User: How can a nanobody grip a surface where greasy side chains lie among charged ones that prefer to stay in water? My target is bacterial aspartate 1-decarboxylase.

Target sequence: MQRIICKSKLHGLHVTGKNLEYEGSITIDEDLLLASDILPNEMVQVINLNSGVRFETYIIKGERGSGVVYLNGGAARLGEVGDELIVMSSALMDTVDARNYTTRKIIVGPDNRVRE

Starting nanobody: EVQLLESGGGEVQPGGSLRLSCAASGFTLSDGLNSWYRQAPGKQREWVSTITFGDRIYYAESVKGRFTISRDNAKNTLYLQMSSLRAEDTAVYYCAKINFNPVNGSPMYTIRMYWGQGTLVTVKP

Here is the predicted structure of the unmutated complex.
Amino acid sequence: MQRIICKSKLHGLHVTGKNLEYEGSITIDEDLLLASDILPNEMVQVINLNSGVRFETYIIKGERGSGVVYLNGGAARLGEVGDELIVMSSALMDTVDARNYTTRKIIVGPDNRVRE
Amino acid sequence: EVQLLESGGGEVQPGGSLRLSCAASGFTLSDGLNSWYRQAPGKQREWVSTITFGDRIYYAESVKGRFTISRDNAKNTLYLQMSSLRAEDTAVYYCAKINFNPVNGSPMYTIRMYWGQGTLVTVKP
Repeated sequence: MQRIICKSKLHGLHVTGKNLEYEGSITIDEDLLLASDILPNEMVQVINLNSGVRFETYIIKGERGSGVVYLNGGAARLGEVGDELIVMSSALMDTVDARNYTTRKIIVGPDNRVRE
Repeated sequence: EVQLLESGGGEVQPGGSLRLSCAASGFTLSDGLNSWYRQAPGKQREWVSTITFGDRIYYAESVKGRFTISRDNAKNTLYLQMSSLRAEDTAVYYCAKINFNPVNGSPMYTIRMYWGQGTLVTVKP
């Protein structure tokens, strides 16, 4: 039996920009994507903590270390600059693998950057 | 206390090879993301390669096919094997780790970047 498992959760993201000219997507600093085990083009769930809105979209990689979090295309209507987001990734796992898996949960600071 | 210490830099002719090492102490490399970065004179630091905690490997386009990242978990050491070196590869090379730090009383982690001091690679004209 396969299960849809929460693979990772990236907490504490704040929207830094919006781009209506792109296809519906979310752009995230690639350092954060790698830390949360999320690939470019991966489908993710996005939860806007300010509005309570939930939506699904795909990932575009952003410049490493930039702290960028952009809502693109139609997603730009689902949040405002400064809104706090949670981004969740999922995986299909059989029950054996799912029992041994622990969701990767990451929280970042308010500037969306890996601290030094 | 944590430390990353790079070694293996030096002068080399075009087309030559070098192997960089990064010895880690105070933490375990395999539980985070391990990267090489480089900074050429007068340029911004740029990403070169990463090996993840899941052993996935990524390269910058400029080094694909010429550089190989690896990690020896028993020695807690990260490597960068560089071949077919060019003048454009001249830079100070930095070892970096994104470390997962537990949050007290929470199942979450914060993430922090740690850097080494760098090792100079010079490819002669």

Expert: It has to cover nonpolar surface without burying unpaired charges. All structures and outcomes here are computed, not measured. Residues are numbered sequentially along each chain, not by an antibody scheme.

User: Does Y109T, in the binder's CDR3, make it less sticky?

Expert: Yes, it is predicted to be less sticky. A large aromatic side chain becomes a small branched one, but neither this candidate nor the start has a reliable binding pose, so contacts cannot explain the drop.

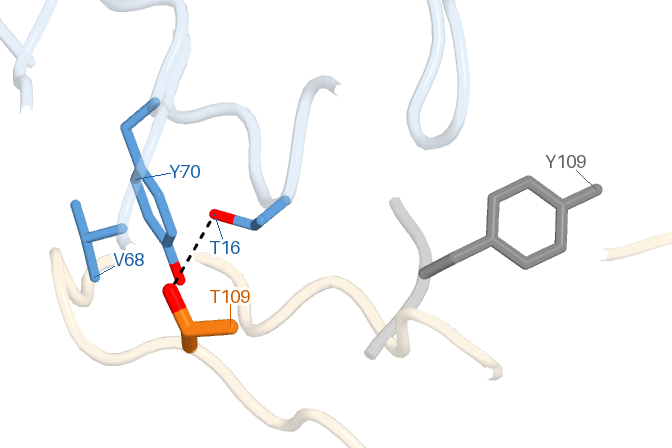
Y109T near target Thr16, Val68 and Tyr70, with the old binder laid onto the new pose; the old side chain is gray, the new one orange and target residues blue. Only one of the repeated predictions is pictured each time, with dashes for its possible hydrogen bonds; the text follows the consensus of the predictions, so the two can differ.

User: Does R112K, also in CDR3, bind better or worse than the start?

Expert: Worse; predicted binding drops. Lysine keeps the positive charge, but the binder's placement remains uncertain, and so does the cause.

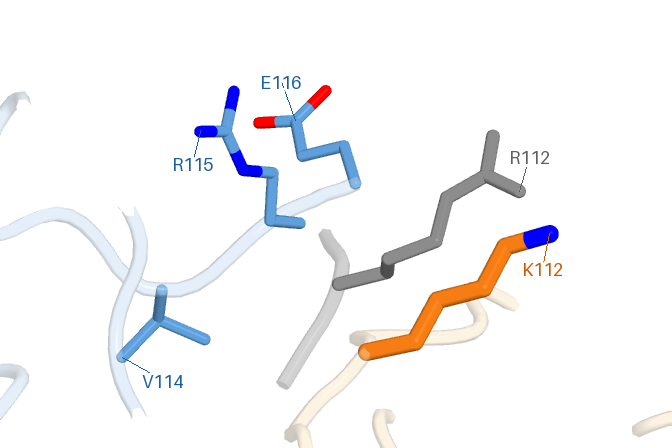
R112K with target Val114, Arg115 and Glu116.

User: Is a candidate with F53H in CDR2, plus I98F and R112N in CDR3, worth synthesizing?

Expert: No, it is expected to bind worse than the start. It makes one ring more polar, adds another and removes a charge. With no trustworthy pose, none of these can be singled out.

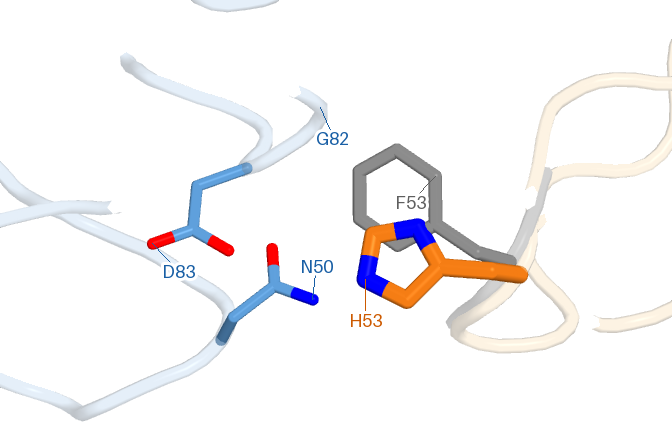
F53H with target Asn50, Gly82 and Asp83, the old binder laid onto the new pose.

User: Does I111W in CDR3 bind more tightly or more loosely?

Expert: More loosely than the start, in the prediction. The bulky indole leaves the binder without a well-defined position, so there are no contacts to interpret.

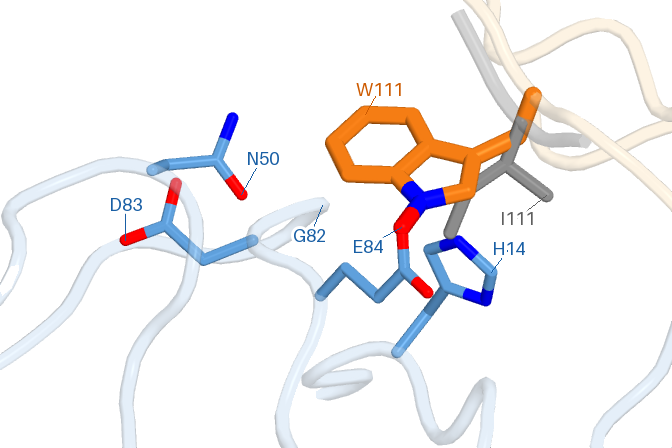
I111W with target His14, Asn50, Gly82, Asp83 and Glu84, the old binder laid onto the new pose.

User: With I111L, does the binder become less sticky?

Expert: No, it is predicted to be far stickier, and becomes the best design so far. A confident pose now appears. Binder Leu111 nestles against the target's helical Ala35, strand residue Ile106 and loop residue Val114, while its backbone hydrogen-bonds to that of target Arg115. Isoleucine is just as large and greasy but branches next to the backbone, so shape probably matters: this patch seems to suit neither that early branch nor tryptophan's bulk.

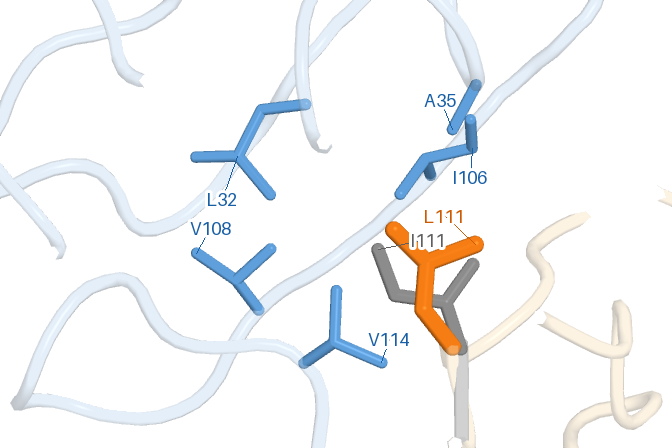
I111L with target Leu32, Ala35, Ile106, Val108 and Val114.

User: I'm deciding whether to add M108W and M113R in CDR3. Is binding better or worse?

Expert: Better; predicted binding improves, and both mutations carry forward. Binder Met108 touches target His11, Lys105 and Ile107, and the broader Trp108 also reaches Lys9 and Ile106.

Binder Met113 offers only a backbone hydrogen bond to target Arg115. Arg113 keeps it, rests against target Val114 and Glu116, and forms salt bridges with Asp31 and Glu116. Elsewhere, binder Pro107 gains contact with target Lys105, while binder Thr50 loses its hydrogen bond to target Arg64. Wider coverage and charge pairing could both contribute.

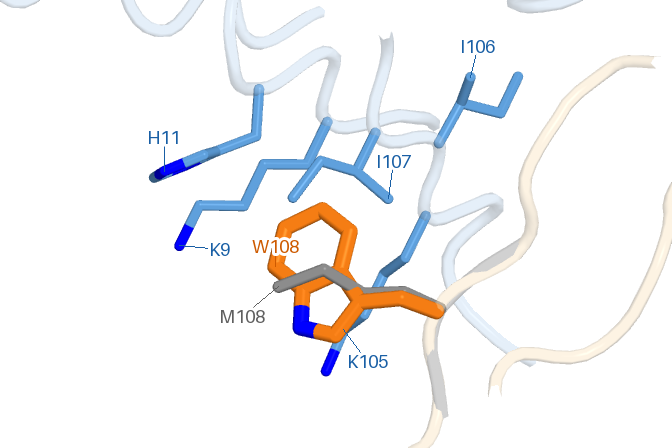
M108W with target Lys9, His11, Lys105, Ile106 and Ile107.

User: Is a candidate adding L33V in CDR1, G54V in CDR2 and R112M worth making?

Expert: Yes, likely so: computed binding improves, making it the best design so far. Binder Val33 keeps leucine's contact with target Leu34 but gives up Ala35. Binder Val54 meets target Asp37, where glycine has no lasting contact. Binder Arg112 sits close to the similarly charged target Arg115, whereas neutral Met112 lies against both Arg115 and Glu116. Added contact or reduced repulsion may help, but the mutations are not separated.

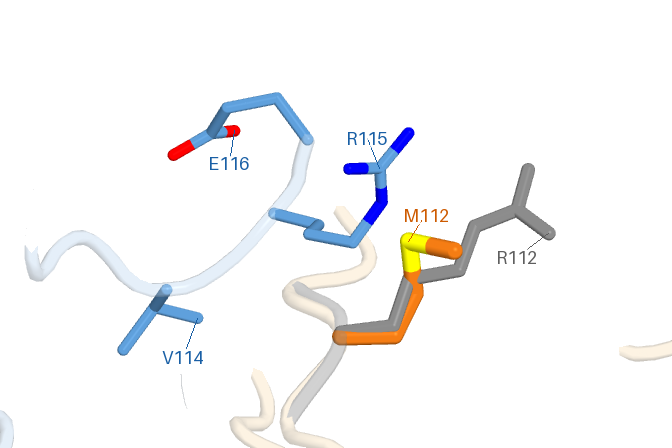
R112M with target Val114, Arg115 and Glu116.

User: Does Y109D bind more tightly or more loosely than that design?

Expert: Far more loosely, by prediction. Either residue makes backbone hydrogen bonds with the target strand at Lys105 and Ile107. The losses lie elsewhere: binder Phe53, Ile98 and Pro107 let go of target Ala35, Asp31 and Lys105, respectively. Tyrosine may support the loop's shape in a way that a small, charged side chain cannot.

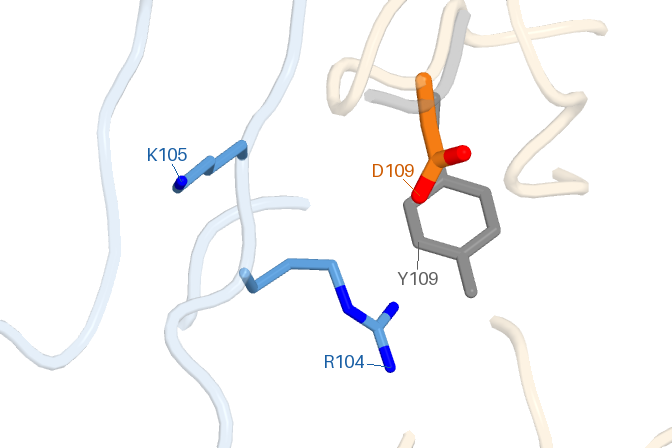
Y109D with target Arg104 and Lys105.

User: Do F53I and the CDR3 mutation F100D together make the binder less sticky?

Expert: Yes, it is modelled as less sticky than the best design so far. Binder Phe53 covers target Ala35, Asp37 and Arg104, while isoleucine reaches only Arg104. Binder Phe100 lies against target Ala35, Arg104 and Ile106, and aspartate trades that for a salt bridge with Arg104. The new charge pair apparently cannot make up for the combined loss of aromatic surface.

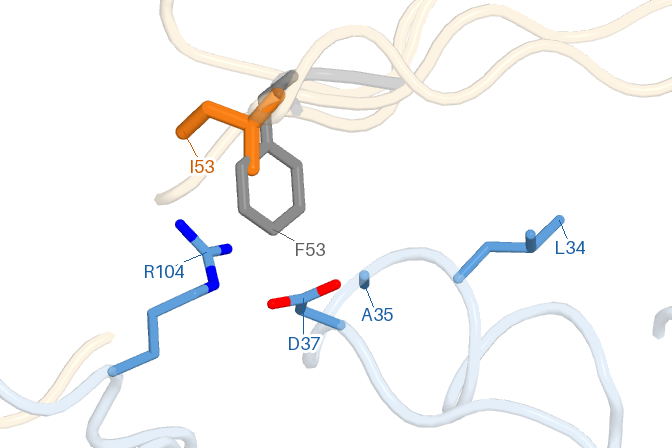
F53I with target Leu34, Ala35, Asp37 and Arg104.

User: If I order Y109D with L111M and M112W, should I expect better or worse binding?

Expert: Worse; predicted binding falls below the best design so far. Binder Asp109 and Met111 keep their backbone hydrogen bonds. Met111 retains target Ile106 and Val114 and exchanges Ala35 for Leu32 and Val108. Binder Trp112 touches the same residues as methionine, and binder Ile98 loses target Asp31. The drop is smaller than with Y109D alone, so one or both of the other mutations may partly compensate.

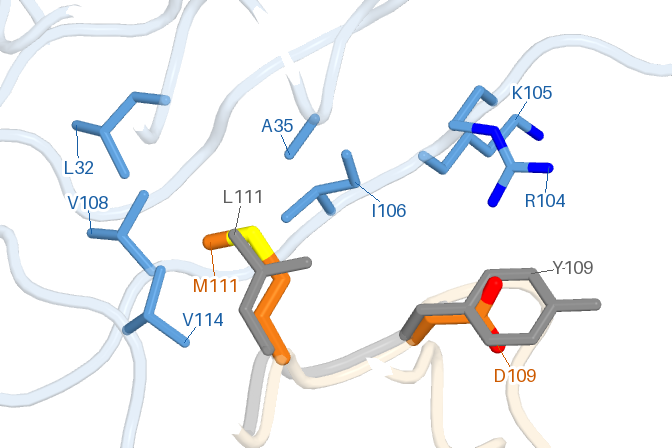
L111M and Y109D with target Leu32, Ala35, Arg104, Lys105, Ile106, Val108 and Val114.

User: Is the combination of I98D, Y109L and L111I worth synthesizing?

Expert: No, it is predicted to bind far worse, and its pose becomes unreliable. In the best design so far, binder Ile98 touches target Asp31 and Val114, so aspartate there could face repulsion. The candidate also removes the binder's Tyr109 ring and restores Ile111. That reversal is a plausible cause given the I111L result, though all three may contribute.

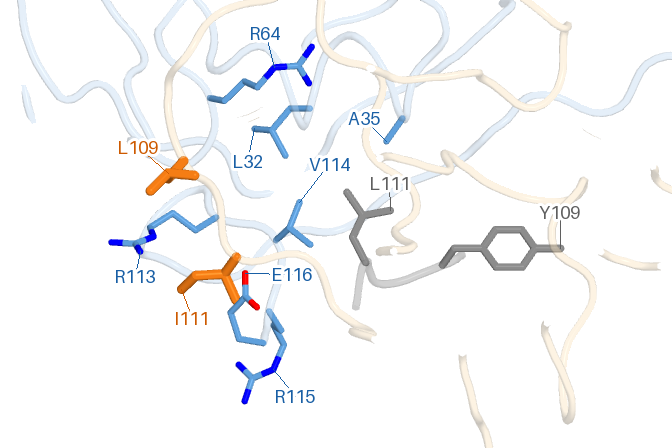
L111I and Y109L laid onto the earlier design's pose, with target Leu32, Ala35, Arg64, Arg113, Val114, Arg115 and Glu116.

User: Does R113N alone tighten or loosen binding?

Expert: It loosens predicted binding greatly. Binder Asn113 keeps the backbone hydrogen bond with target Arg115 but loses arginine's salt bridges to Asp31 and Glu116 and its packing against Val114 and Glu116. Binder Val33, Phe53 and Ile98 also part from target Leu34, Ala35 and Asp31, respectively. This suggests that arginine's reach and charge anchor the surrounding interface.

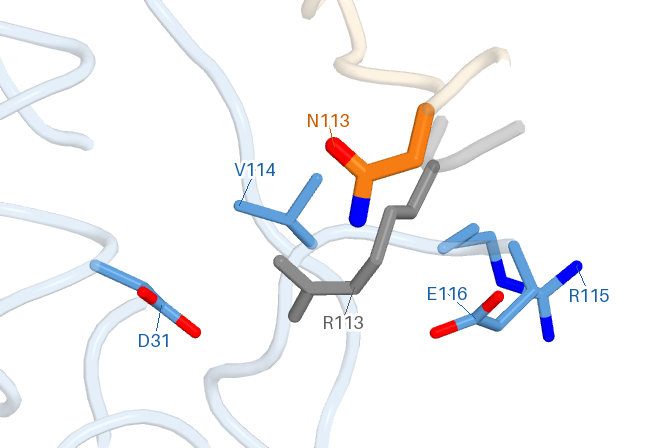
R113N with target Asp31, Val114, Arg115 and Glu116.

User: Is the binder less sticky with W108Y?

Expert: No, it is predicted to be about equally sticky, so Trp108 stays. Binder Tyr108 still touches target His11, Lys105, Ile106 and Ile107, losing Lys9 but gaining a hydrogen bond to His11. Either aromatic side chain seems able to cover these strands.

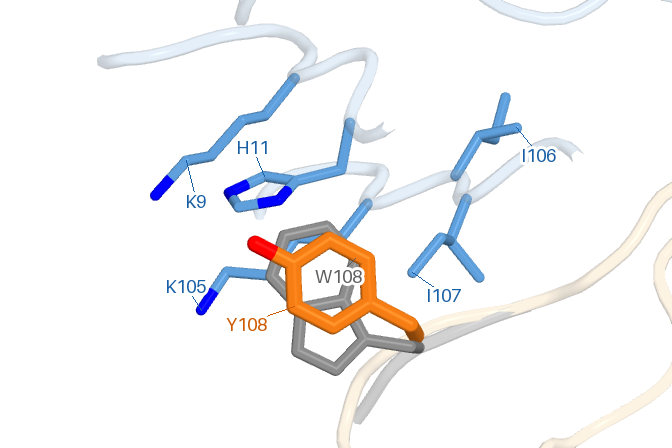
W108Y with target Lys9, His11, Lys105, Ile106 and Ile107.

User: Does V33I with R113H bind better or worse than the best design so far?

Expert: Worse, according to the prediction. Binder Ile33 adds target Ala35 to its Leu34 contact. Binder His113 preserves arginine's packing and backbone bond, but neither salt bridge. Binder Thr50 regains its hydrogen bond to target Arg64, while binder Val54 loses target Asp37. Missing charge pairs would fit the R113N result, although V33I's share is unknown.

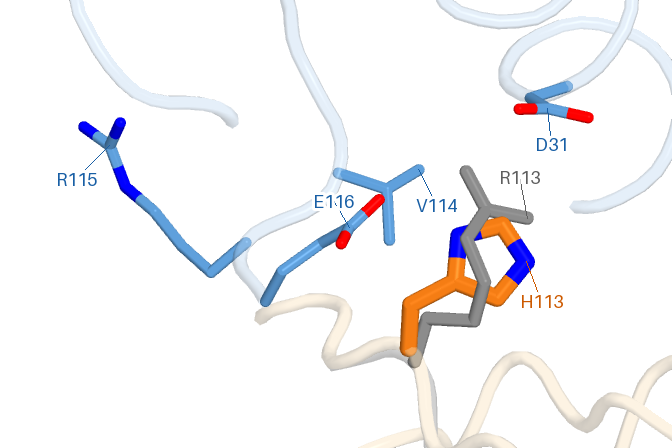
R113H with target Asp31, Val114, Arg115 and Glu116.

User: Is T110S with M112R, both in CDR3, worth making for tighter binding?

Expert: Probably not; predicted binding looks unchanged, and neither mutation is kept. Threonine and serine at binder position 110 both merely graze target Ile107. Binder Arg112 still touches target Arg115 but no longer Glu116. This hints that R112M is not the main source of the gain in the candidate that introduces it.

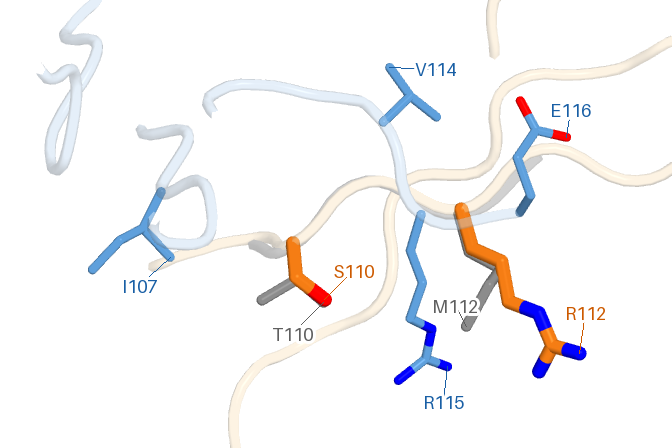
M112R and T110S with target Ile107, Val114, Arg115 and Glu116.

User: Which design comes out best overall?

Expert: The one carrying L33V, G54V, M108W, I111L, R112M and M113R. It has a confidently modelled interface and is predicted to bind far better than the start.

Its sequence: EVQLLESGGGEVQPGGSLRLSCAASGFTLSDGVNSWYRQAPGKQREWVSTITFVDRIYYAESVKGRFTISRDNAKNTLYLQMSSLRAEDTAVYYCAKINFNPVNGSPWYTLMRYWGQGTLVTVKP

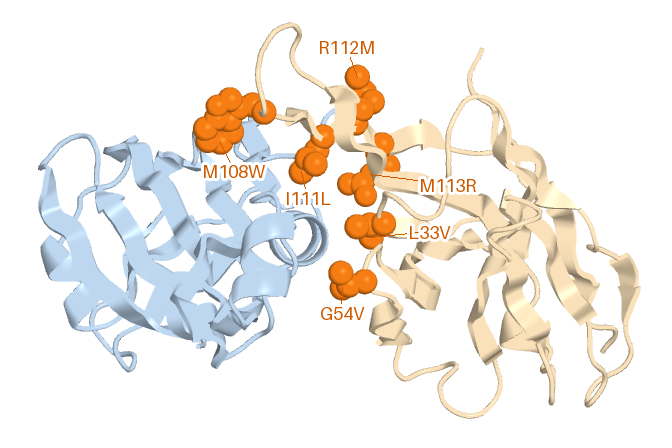
The whole final complex, with the target pale blue, the binder pale orange and side chains that differ from the start as orange spheres.

User: So what does this target want from a binder?

Expert: The predictions favor a CDR3 whose backbone pairs with target Lys105, Ile107 and Arg115. On the binder, the clearest preferences are leucine at 111 for the nonpolar patch, arginine at 113 to bridge target Asp31 and Glu116, and tyrosine at 109, perhaps for loop shape. Tryptophan or tyrosine suits 108, and phenylalanines at 53 and 100 are favored, though judged only together. Positions 110 and 112 appear more tolerant.

The predictions argue against isoleucine or tryptophan at 111, aspartate or threonine at 109, a shorter neutral side chain at 113, and giving up both phenylalanines for a salt bridge.